# Substitutions in a nanobody modelled against a Penicillium protein

The target was an aminoglycoside phosphotransferase domain-containing protein from Penicillium.

Target sequence, possibly a single domain: MTKFSSIAENLPDESVREMNFLDSSFFKEPSKSLPTPAQVRALSTDIHANPQPQPVVFEECEVFVKFGPYVTVAEAQCLWMIKRTFGNEIPVPEIFGWRVDEENYVFLYMELIQGQTLQDGWNELDS

Starting nanobody, numbered sequentially rather than by an antibody scheme: DVQLVESGGGLVQPGGSLRLSCAASESGFWKYAVAWYRQGPGEQRELVAVIFGDGITLYADSVKGRFTISRDNAKNMVYLLMSNLRPEDTAVYYCNRILGGPWGQGTQVTVSS

This is the structural model for those sequences.
Amino acid sequence: MTKFSSIAENLPDESVREMNFLDSSFFKEPSKSLPTPAQVRALSTDIHANPQPQPVVFEECEVFVKFGPYVTVAEAQCLWMIKRTFGNEIPVPEIFGWRVDEENYVFLYMELIQGQTLQDGWNELDS
Amino acid sequence: DVQLVESGGGLVQPGGSLRLSCAASESGFWKYAVAWYRQGPGEQRELVAVIFGDGITLYADSVKGRFTISRDNAKNMVYLLMSNLRPEDTAVYYCNRILGGPWGQGTQVTVSS
Repeated sequence: MTKFSSIAENLPDESVREMNFLDSSFFKEPSKSLPTPAQVRALSTDIHANPQPQPVVFEECEVFVKFGPYVTVAEAQCLWMIKRTFGNEIPVPEIFGWRVDEENYVFLYMELIQGQTLQDGWNELDS
Repeated sequence: DVQLVESGGGLVQPGGSLRLSCAASESGFWKYAVAWYRQGPGEQRELVAVIFGDGITLYADSVKGRFTISRDNAKNMVYLLMSNLRPEDTAVYYCNRILGGPWGQGTQVTVSS
């Protein structure tokens, strides 16, 4: 099986509303769970007043959460494919999973990158 | 602020070709990895292709061999050359940095006989 065939056949199912990438570094400890959409929204401004909210950082578990009405699961699939294809050769955040809440807002959970050598990818997280 | 603007869409017959453009207003765009996505009627947005600053590319299986992503760093442009177009390629096409930013308006591609 070629790498392209494997990636295409195994692309994460975009219709799943609660995705955990169980082989990611976050879930090496099986008792861990991602912060809920409610926990994320509690640390941010009302999404109806600001449809492009600032990402939320959970420093304790080292998770960065990007969310909002314009966020898509396709972005998570992109990060997943890159990491699976290139590992650490390309400095992008590892994606841990996603959630789609009752209002169909998308929450992307990824590696928090801080205190490292400056990289171009770091600048792309500034939103 | 980096703004990305899609253009080049239109109406094309099956089997035809079309080149989409993704333009940035700021210098330094060449260092960002950029992805093309598309969203068909009633569908979720889906990944199409990725190009990295060094020119490495990735393609979704559905477009591999038919679409080519490329970049011209001197012009701050990323392109998507679409060949052998099919009706199922009909969608609004968007470009964005892989780590996200505001979505543009997109550019409509319609493949119809």

All structures and binding effects described here were computed, and none was measured.

## 1. Phe52 to Leu and Ile98 to Leu

Binder Phe52, in CDR2, lay against target Ile82, Phe86 and Ile90, while Ile98, in CDR3, met target Cys78 and Ile82. With leucine at both positions, the modelled interaction became much weaker, and the starting design remained the current lead. The candidate could not be placed reliably on the target, so its contacts offered no explanation.

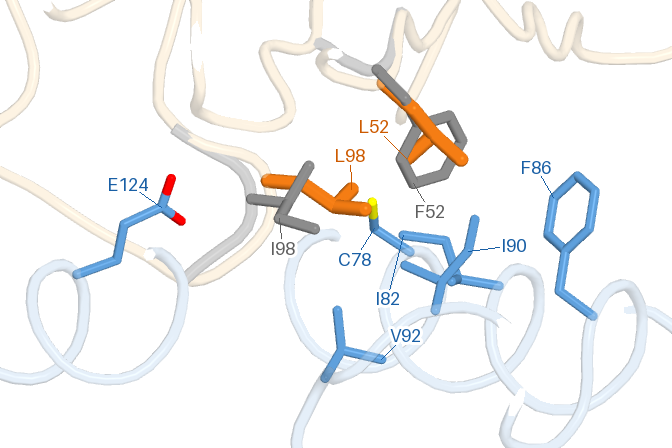
Phe52 to Leu and Ile98 to Leu are overlaid on the earlier pose, with old side chains gray, new ones orange and target residues, including Cys78, Ile82 and Phe86, blue. Throughout, dashed lines are the polar contacts of just the one model drawn; a bond that most other predictions lack is treated as absent in the text.

## 2. Lys31 to Ser

In CDR1, Lys31 only grazed target Asn123. Serine was predicted to be beneficial, and this candidate became the current lead. Ser31 lightly touched target Asn123 and Asp126. Shedding a long, flexible side chain may have helped, although such faint contacts did not establish a cause.

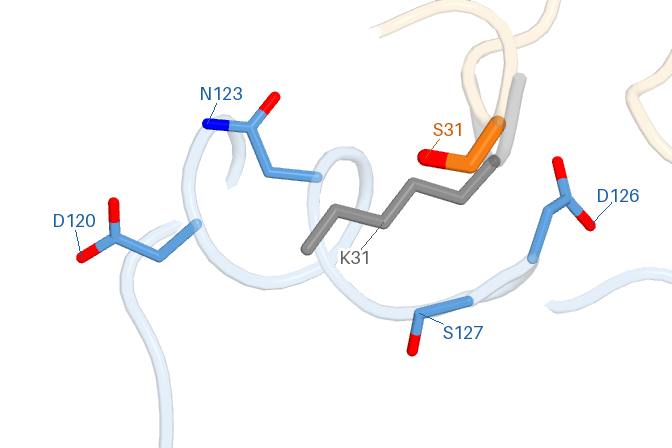
Lys31 to Ser is shown near target Asn123 and Asp126.

## 3. Ala35 to Phe and Phe52 to Trp

Ala35 of CDR1 just reached target Cys78, and binder Phe52 covered target Ile82, Phe86 and Ile90. Enlarging both was computed to be strongly unfavorable, and neither change was kept. No dependable binding geometry emerged. The two larger rings may have needed more room than the interface offered.

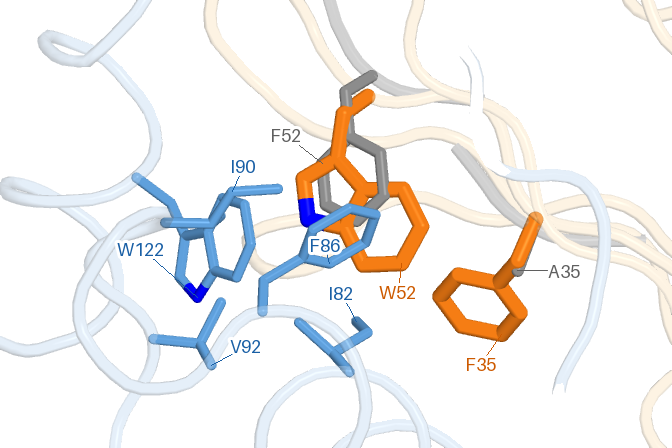
Ala35 to Phe and Phe52 to Trp are superimposed on the earlier pose beside target Ile82, Phe86 and Trp122.

## 4. Arg97 to Leu

Arg97, in CDR3, had no lasting contact with the target. The leucine candidate was far inferior by the score and was set aside. Its position on the target was uncertain. Arginine may have supported the shape of the loop, an indirect role that interface contacts would not reveal.

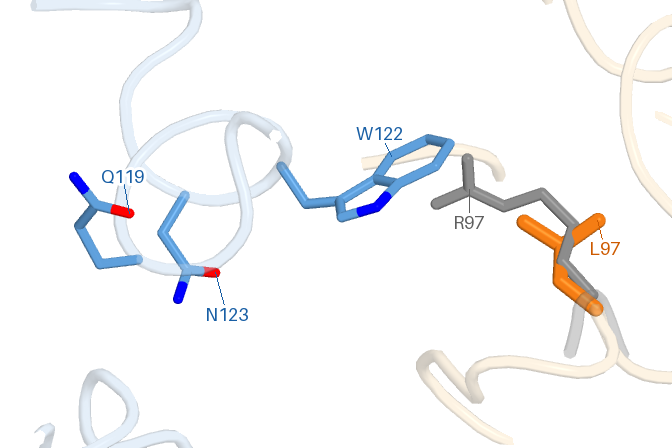
Arg97 to Leu appears with target Gln119, Trp122 and Asn123.

## 5. Ala33 to Ile and Phe52 to Leu

Ala33 of CDR1 lacked a regular partner, whereas binder Phe52 rested on target Ile82, Phe86 and Ile90. The modelled interaction grew stronger, and both substitutions were carried forward.

Leu52 retained target Phe86 and Ile90, while Ile33 brushed target Ile82, Ile90 and Val92. Binder Val50 also gained contact with target Cys78. Enlarging one side chain while shrinking another may have fitted this hydrophobic patch more evenly. Leu52 had also appeared in candidate 1, so it could not be judged apart from its companion.

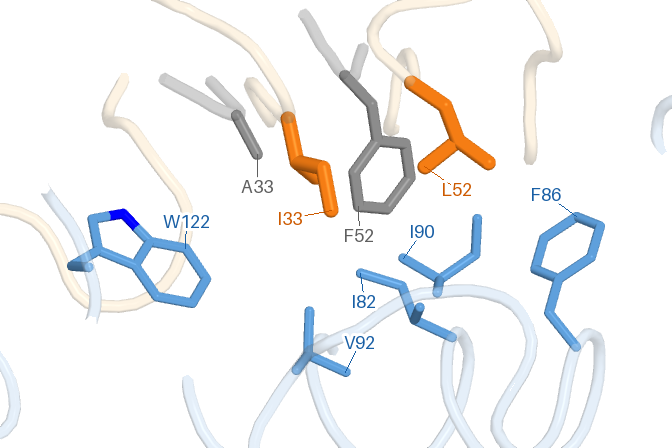
Ala33 to Ile and Phe52 to Leu are drawn with target Ile82, Phe86, Ile90 and Val92.

## 6. Tyr32 to Pro and Ile98 to Asn

Tyr32 in CDR1 made no persistent contact, and binder Ile98 now sat against target Cys78 and Leu79. The pair was predicted to be highly deleterious and was dropped. The nanobody adopted a different orientation, with Pro32 against target Thr72 and Asn98 scarcely reaching target Ala74. A polar amide probably suited the hydrophobic site poorly, though proline could also have distorted CDR1.

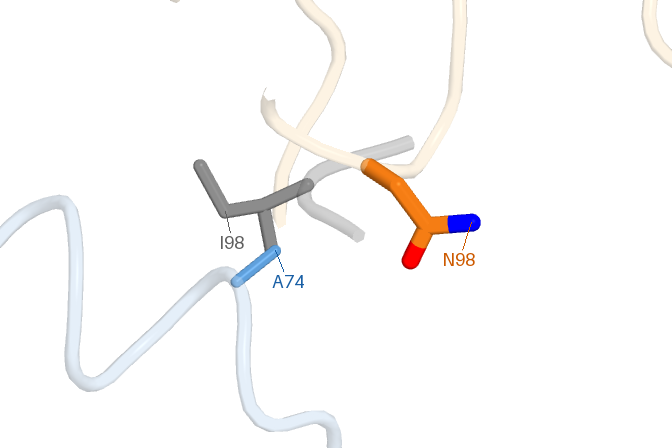
Ile98 to Asn is shown near target Ala74, with the earlier binder superimposed on the new pose.

## 7. Asp54 to Thr and Gly101 to Asp

Neither Asp54 in CDR2 nor Gly101 in CDR3 consistently touched the target. Their joint replacement was superior by the score and gave the next current lead.

Thr54 remained free, and Asp101 only skimmed target Gln52, but the backbone of binder Leu99 gained a hydrogen bond to target Lys66. An acidic residue may have helped settle CDR3 near that lysine, although the two substitutions were not tested separately.

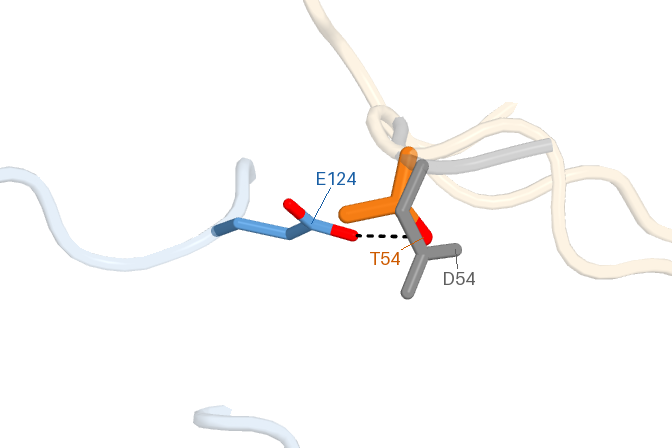
Asp54 to Thr is pictured with target Glu124.

## 8. Val50 to Phe and Thr54 to Asn

In CDR2, Val50 nestled against target Cys78, Met81 and Ile82, while Thr54 had no stable partner. The modelled interaction weakened sharply, leaving the current lead in place. Phe50 met the same three residues and Asn54 stayed free, but binder Leu58 lost target Ile82 and picked up target Phe4. The ring may have crowded its neighbors against the target helix.

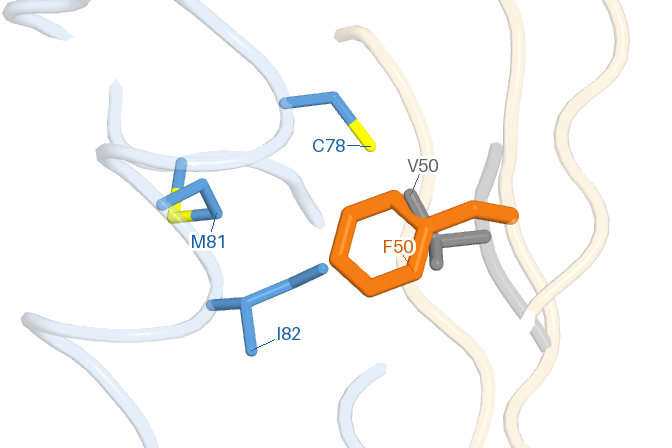
Val50 to Phe is shown beside target Cys78, Met81 and Ile82.

## 9. Ile56 to Asp and Leu58 to Asp

Further along CDR2, Ile56 touched target Phe86, and Leu58 spanned target Ser6, Met81, Ile82, Thr85 and Phe86. Two aspartates were computed to be favorable, and both entered the current lead.

Asp56 still lay against Phe86. Asp58 kept Met81, Thr85 and Phe86 and added a hydrogen bond to Thr85. Burying a carboxylate is usually costly, so these positions probably lay at the rim of the hydrophobic patch, where a charge could stay hydrated. The new bond may have contributed, but its effect was not isolated.

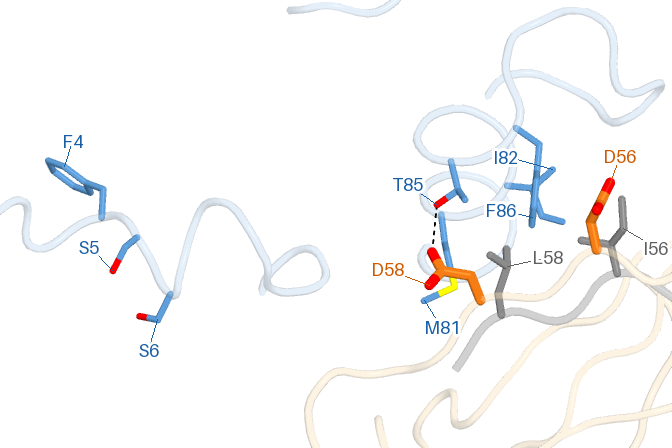
Ile56 to Asp and Leu58 to Asp appear with target Met81, Ile82, Thr85 and Phe86.

## 10. Leu99 to Ile and Asp101 to Ser

In the current lead, Leu99 contacted target Leu79 and Met110 and hydrogen-bonded through its backbone to target Lys66. Binder Asp101 now formed a salt bridge with the same lysine. Replacing both made the modelled interaction much weaker, and the candidate was discarded.

Ile99 met target Pro93 and Leu125 instead, Ser101 had no regular partner, and binder Ile98 took up Leu79. Losing both links to Lys66 was a plausible cause, as was the altered branching at position 99.

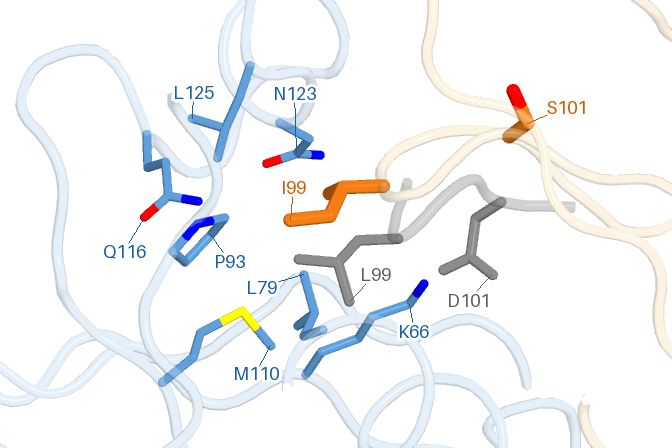
Leu99 to Ile and Asp101 to Ser are drawn among target Lys66, Leu79, Pro93, Met110 and Leu125.

## 11. Thr54 to Arg and Tyr59 to Val

Within CDR2, Thr54 made no sustained contact and Tyr59 only brushed target Met81. The substitutions were predicted to be neutral and were not retained. Arg54 lay against target Glu124, Val59 grazed target Ala8, and binder Ser31 settled onto target Asn123. Despite their opposite charges, Arg54 and Glu124 showed no salt bridge, and the contact may have been too exposed to matter.

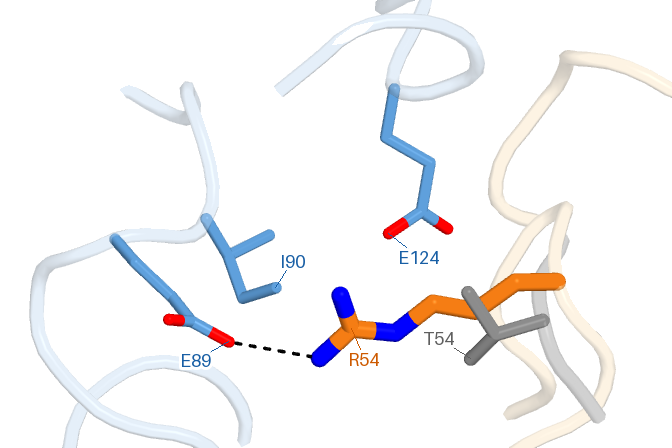
Thr54 to Arg is shown with target Glu89, Ile90 and Glu124.

## 12. Asp58 to Phe and Ile98 to Leu

Binder Asp58 touched target Met81 and Phe86 and hydrogen-bonded to Thr85, while binder Ile98 lay against target Ile82 and Trp122. This candidate was inferior by the score, so the current lead stood.

Phe58 kept the three neighbors and added target Ile7, but lost the hydrogen bond. Leu98 moved to target Cys78, Leu79 and Val92. As the nanobody shifted, its Leu47 left target Met81 and its Val50 left target Ile82. The new hydrophobic contacts apparently did not repay those losses.

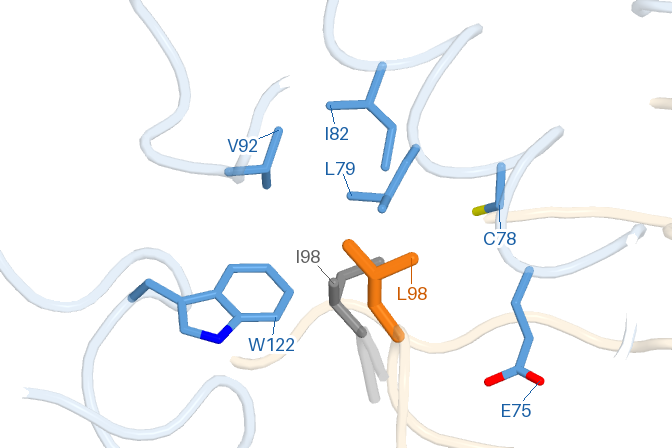
Ile98 to Leu appears among target Cys78, Leu79, Ile82, Val92 and Trp122.

## 13. Asp58 to Tyr and Leu99 to Phe

Binder Asp58 engaged target Met81, Thr85 and Phe86, and binder Leu99 engaged target Lys66, Leu79 and Met110. Aromatic rings at both sites were computed to be very unfavorable and were not adopted.

Tyr58 met target Phe4, Ala8 and Met81, and Phe99 met target Pro93 and Trp122. The hydrogen bonds to Thr85 and Lys66 disappeared. The displaced nanobody gained contacts through Leu52 and Ile98, but its Leu47 and Val50 again lost Met81 and Ile82, respectively. One or both rings were probably too bulky for the earlier arrangement.

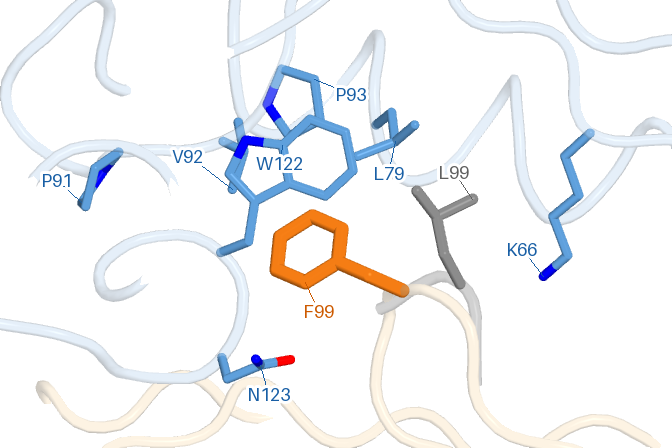
Leu99 to Phe is pictured with target Lys66, Leu79, Pro93 and Trp122.

## 14. Leu52 to Tyr and Ile98 to Val

Binder Leu52 rested on target Phe86 and Ile90, and binder Ile98 on target Ile82 and Trp122. The predicted effect was severely deleterious, and the current lead was unchanged.

Tyr52 added Ile82, Val98 kept only Trp122, and binder Arg97 gained a hydrogen bond to target Gln119. However, binder Val50 lost target Cys78 and Ile82, and binder Asp58 lost Phe86. Redistributing bulk in this way seemed to loosen the fit along the helix.

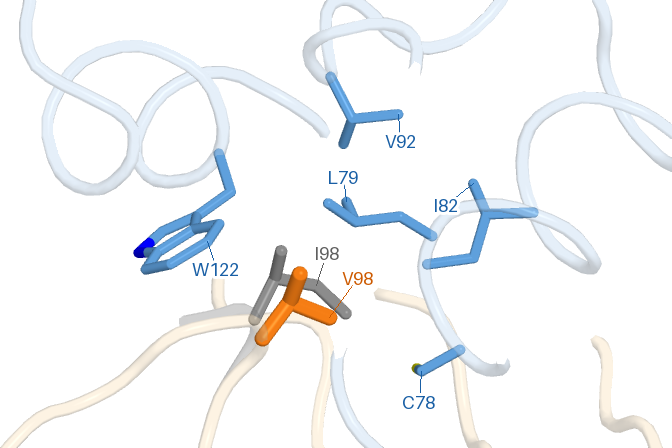
Ile98 to Val is shown among target Cys78, Ile82 and Trp122.

## 15. Gly53 to Ile

Gly53 of CDR2 had no enduring contact with the target. Isoleucine left the modelled interaction essentially unchanged and was not carried forward. Ile53 found no partner either, although binder Asp101 gained contact with target Gln52. The position appeared to have room for a side chain but little for it to touch.

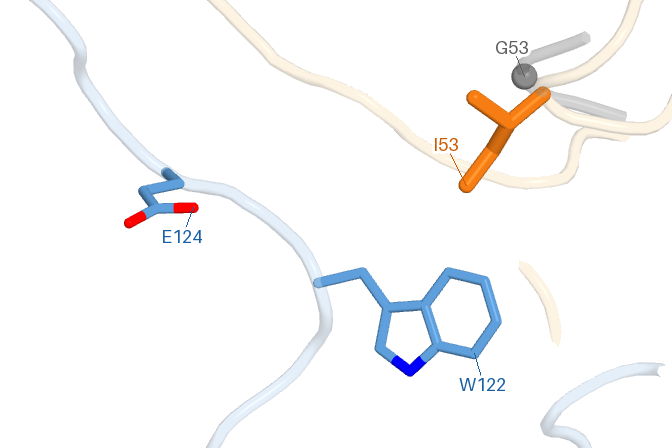
Gly53 to Ile is drawn with target Trp122 and Glu124.

## 16. Tyr32 to Gly and Asp58 to Leu

Binder Tyr32 lightly touched target Gly121 and Trp122, while binder Asp58 met target Met81, Thr85 and Phe86. By the score, the candidate was about level with the current lead, which was kept.

In a shifted pose, Gly32 grazed target Asn123, and Leu58 traded the Thr85 hydrogen bond for added contacts with target Ser5 and Ile82. Binder Lys64 hydrogen-bonded to target Ser6, and Leu52 replaced Ile98 as a binder partner of Ile82. These changes may have balanced out, suggesting that aspartate was not essential at position 58.

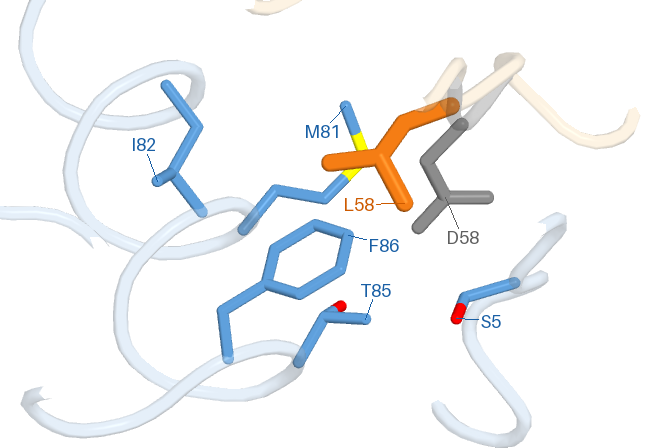
Asp58 to Leu appears beside target Ser5, Met81, Ile82, Thr85 and Phe86.

## 17. Gly100 to Ser and Asp101 to Pro

In CDR3, Gly100 made glancing contact with target Lys66 and Glu75, and Asp101 held the salt bridge to Lys66. The modelled interaction became weaker, and neither substitution was kept. The nanobody shifted, leaving Ser100 just touching Lys66 and Pro101 just touching target Gln52. The missing charge pair probably contributed, perhaps together with a stiffer loop.

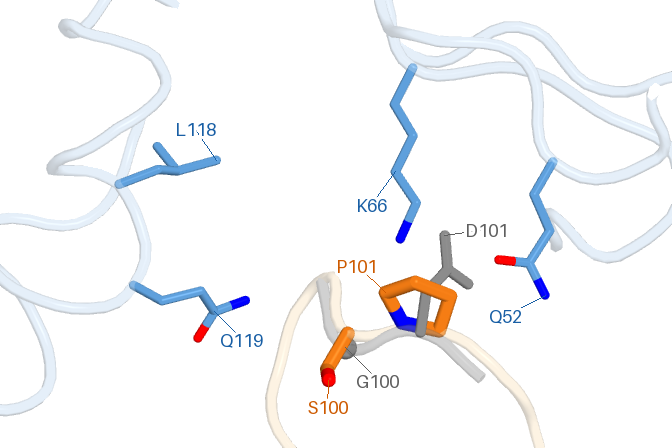
Gly100 to Ser and Asp101 to Pro are shown with target Gln52 and Lys66.

## The final design and what the predictions favored

Candidate 9 was the best overall, far superior by the score to the starting nanobody. It carried Lys31 to Ser, Ala33 to Ile, Phe52 to Leu, Asp54 to Thr, Ile56 to Asp, Leu58 to Asp and Gly101 to Asp, and its interface was predicted with confidence.

Final sequence: DVQLVESGGGLVQPGGSLRLSCAASESGFWSYIVAWYRQGPGEQRELVAVILGTGDTDYADSVKGRFTISRDNAKNMVYLLMSNLRPEDTAVYYCNRILGDPWGQGTQVTVSS

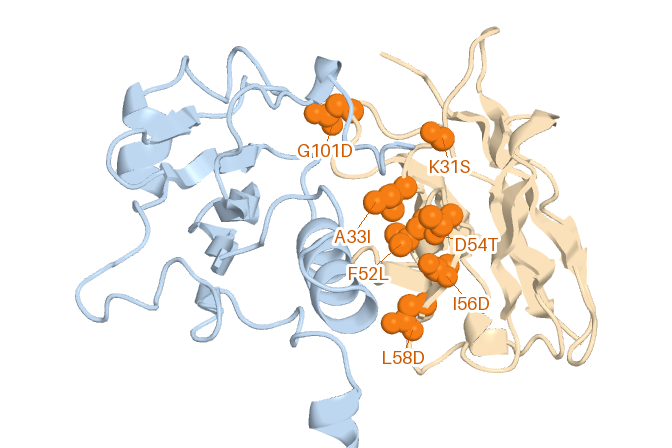
The whole final complex is shown with the target pale blue, the binder pale orange and the side chains that differ from the start as orange spheres.

The predictions favored medium-sized aliphatic side chains against the target's hydrophobic surface. Binder Val50 covered target Cys78 and Ile82, Leu52 met target Phe86 and Ile90, Ile98 met target Ile82 and Trp122, and Leu99 met target Leu79 and Met110. Leu52 was favored in combination with Ile33. The framework, never varied, extended the interface through Tyr37, Arg45, Leu47 and Trp103, the last hydrogen-bonding to the backbone of target Tyr70. It also placed Asp61 near target Glu9, a possible repulsion that went untested.

Around this center, the predictions favored short polar residues. Binder Asp101 and the Leu99 backbone together held target Lys66, and Ser31 was preferred to lysine. Asp56 and Asp58 were favored as a pair beside target Thr85 and Phe86, although a candidate restoring Leu58 was comparable. Binder positions 53 and 54 tolerated larger residues without predicted gain.

The predictions disfavored replacing binder Arg97 with leucine, despite the arginine's lack of direct contact. They also went against every candidate that altered Ile98 or Leu99, removed Asp101, or introduced a new aromatic side chain at position 35, 50, 52, 58 or 99. Those candidates all carried paired substitutions, so the cautions were firmer for the combinations than for any single residue.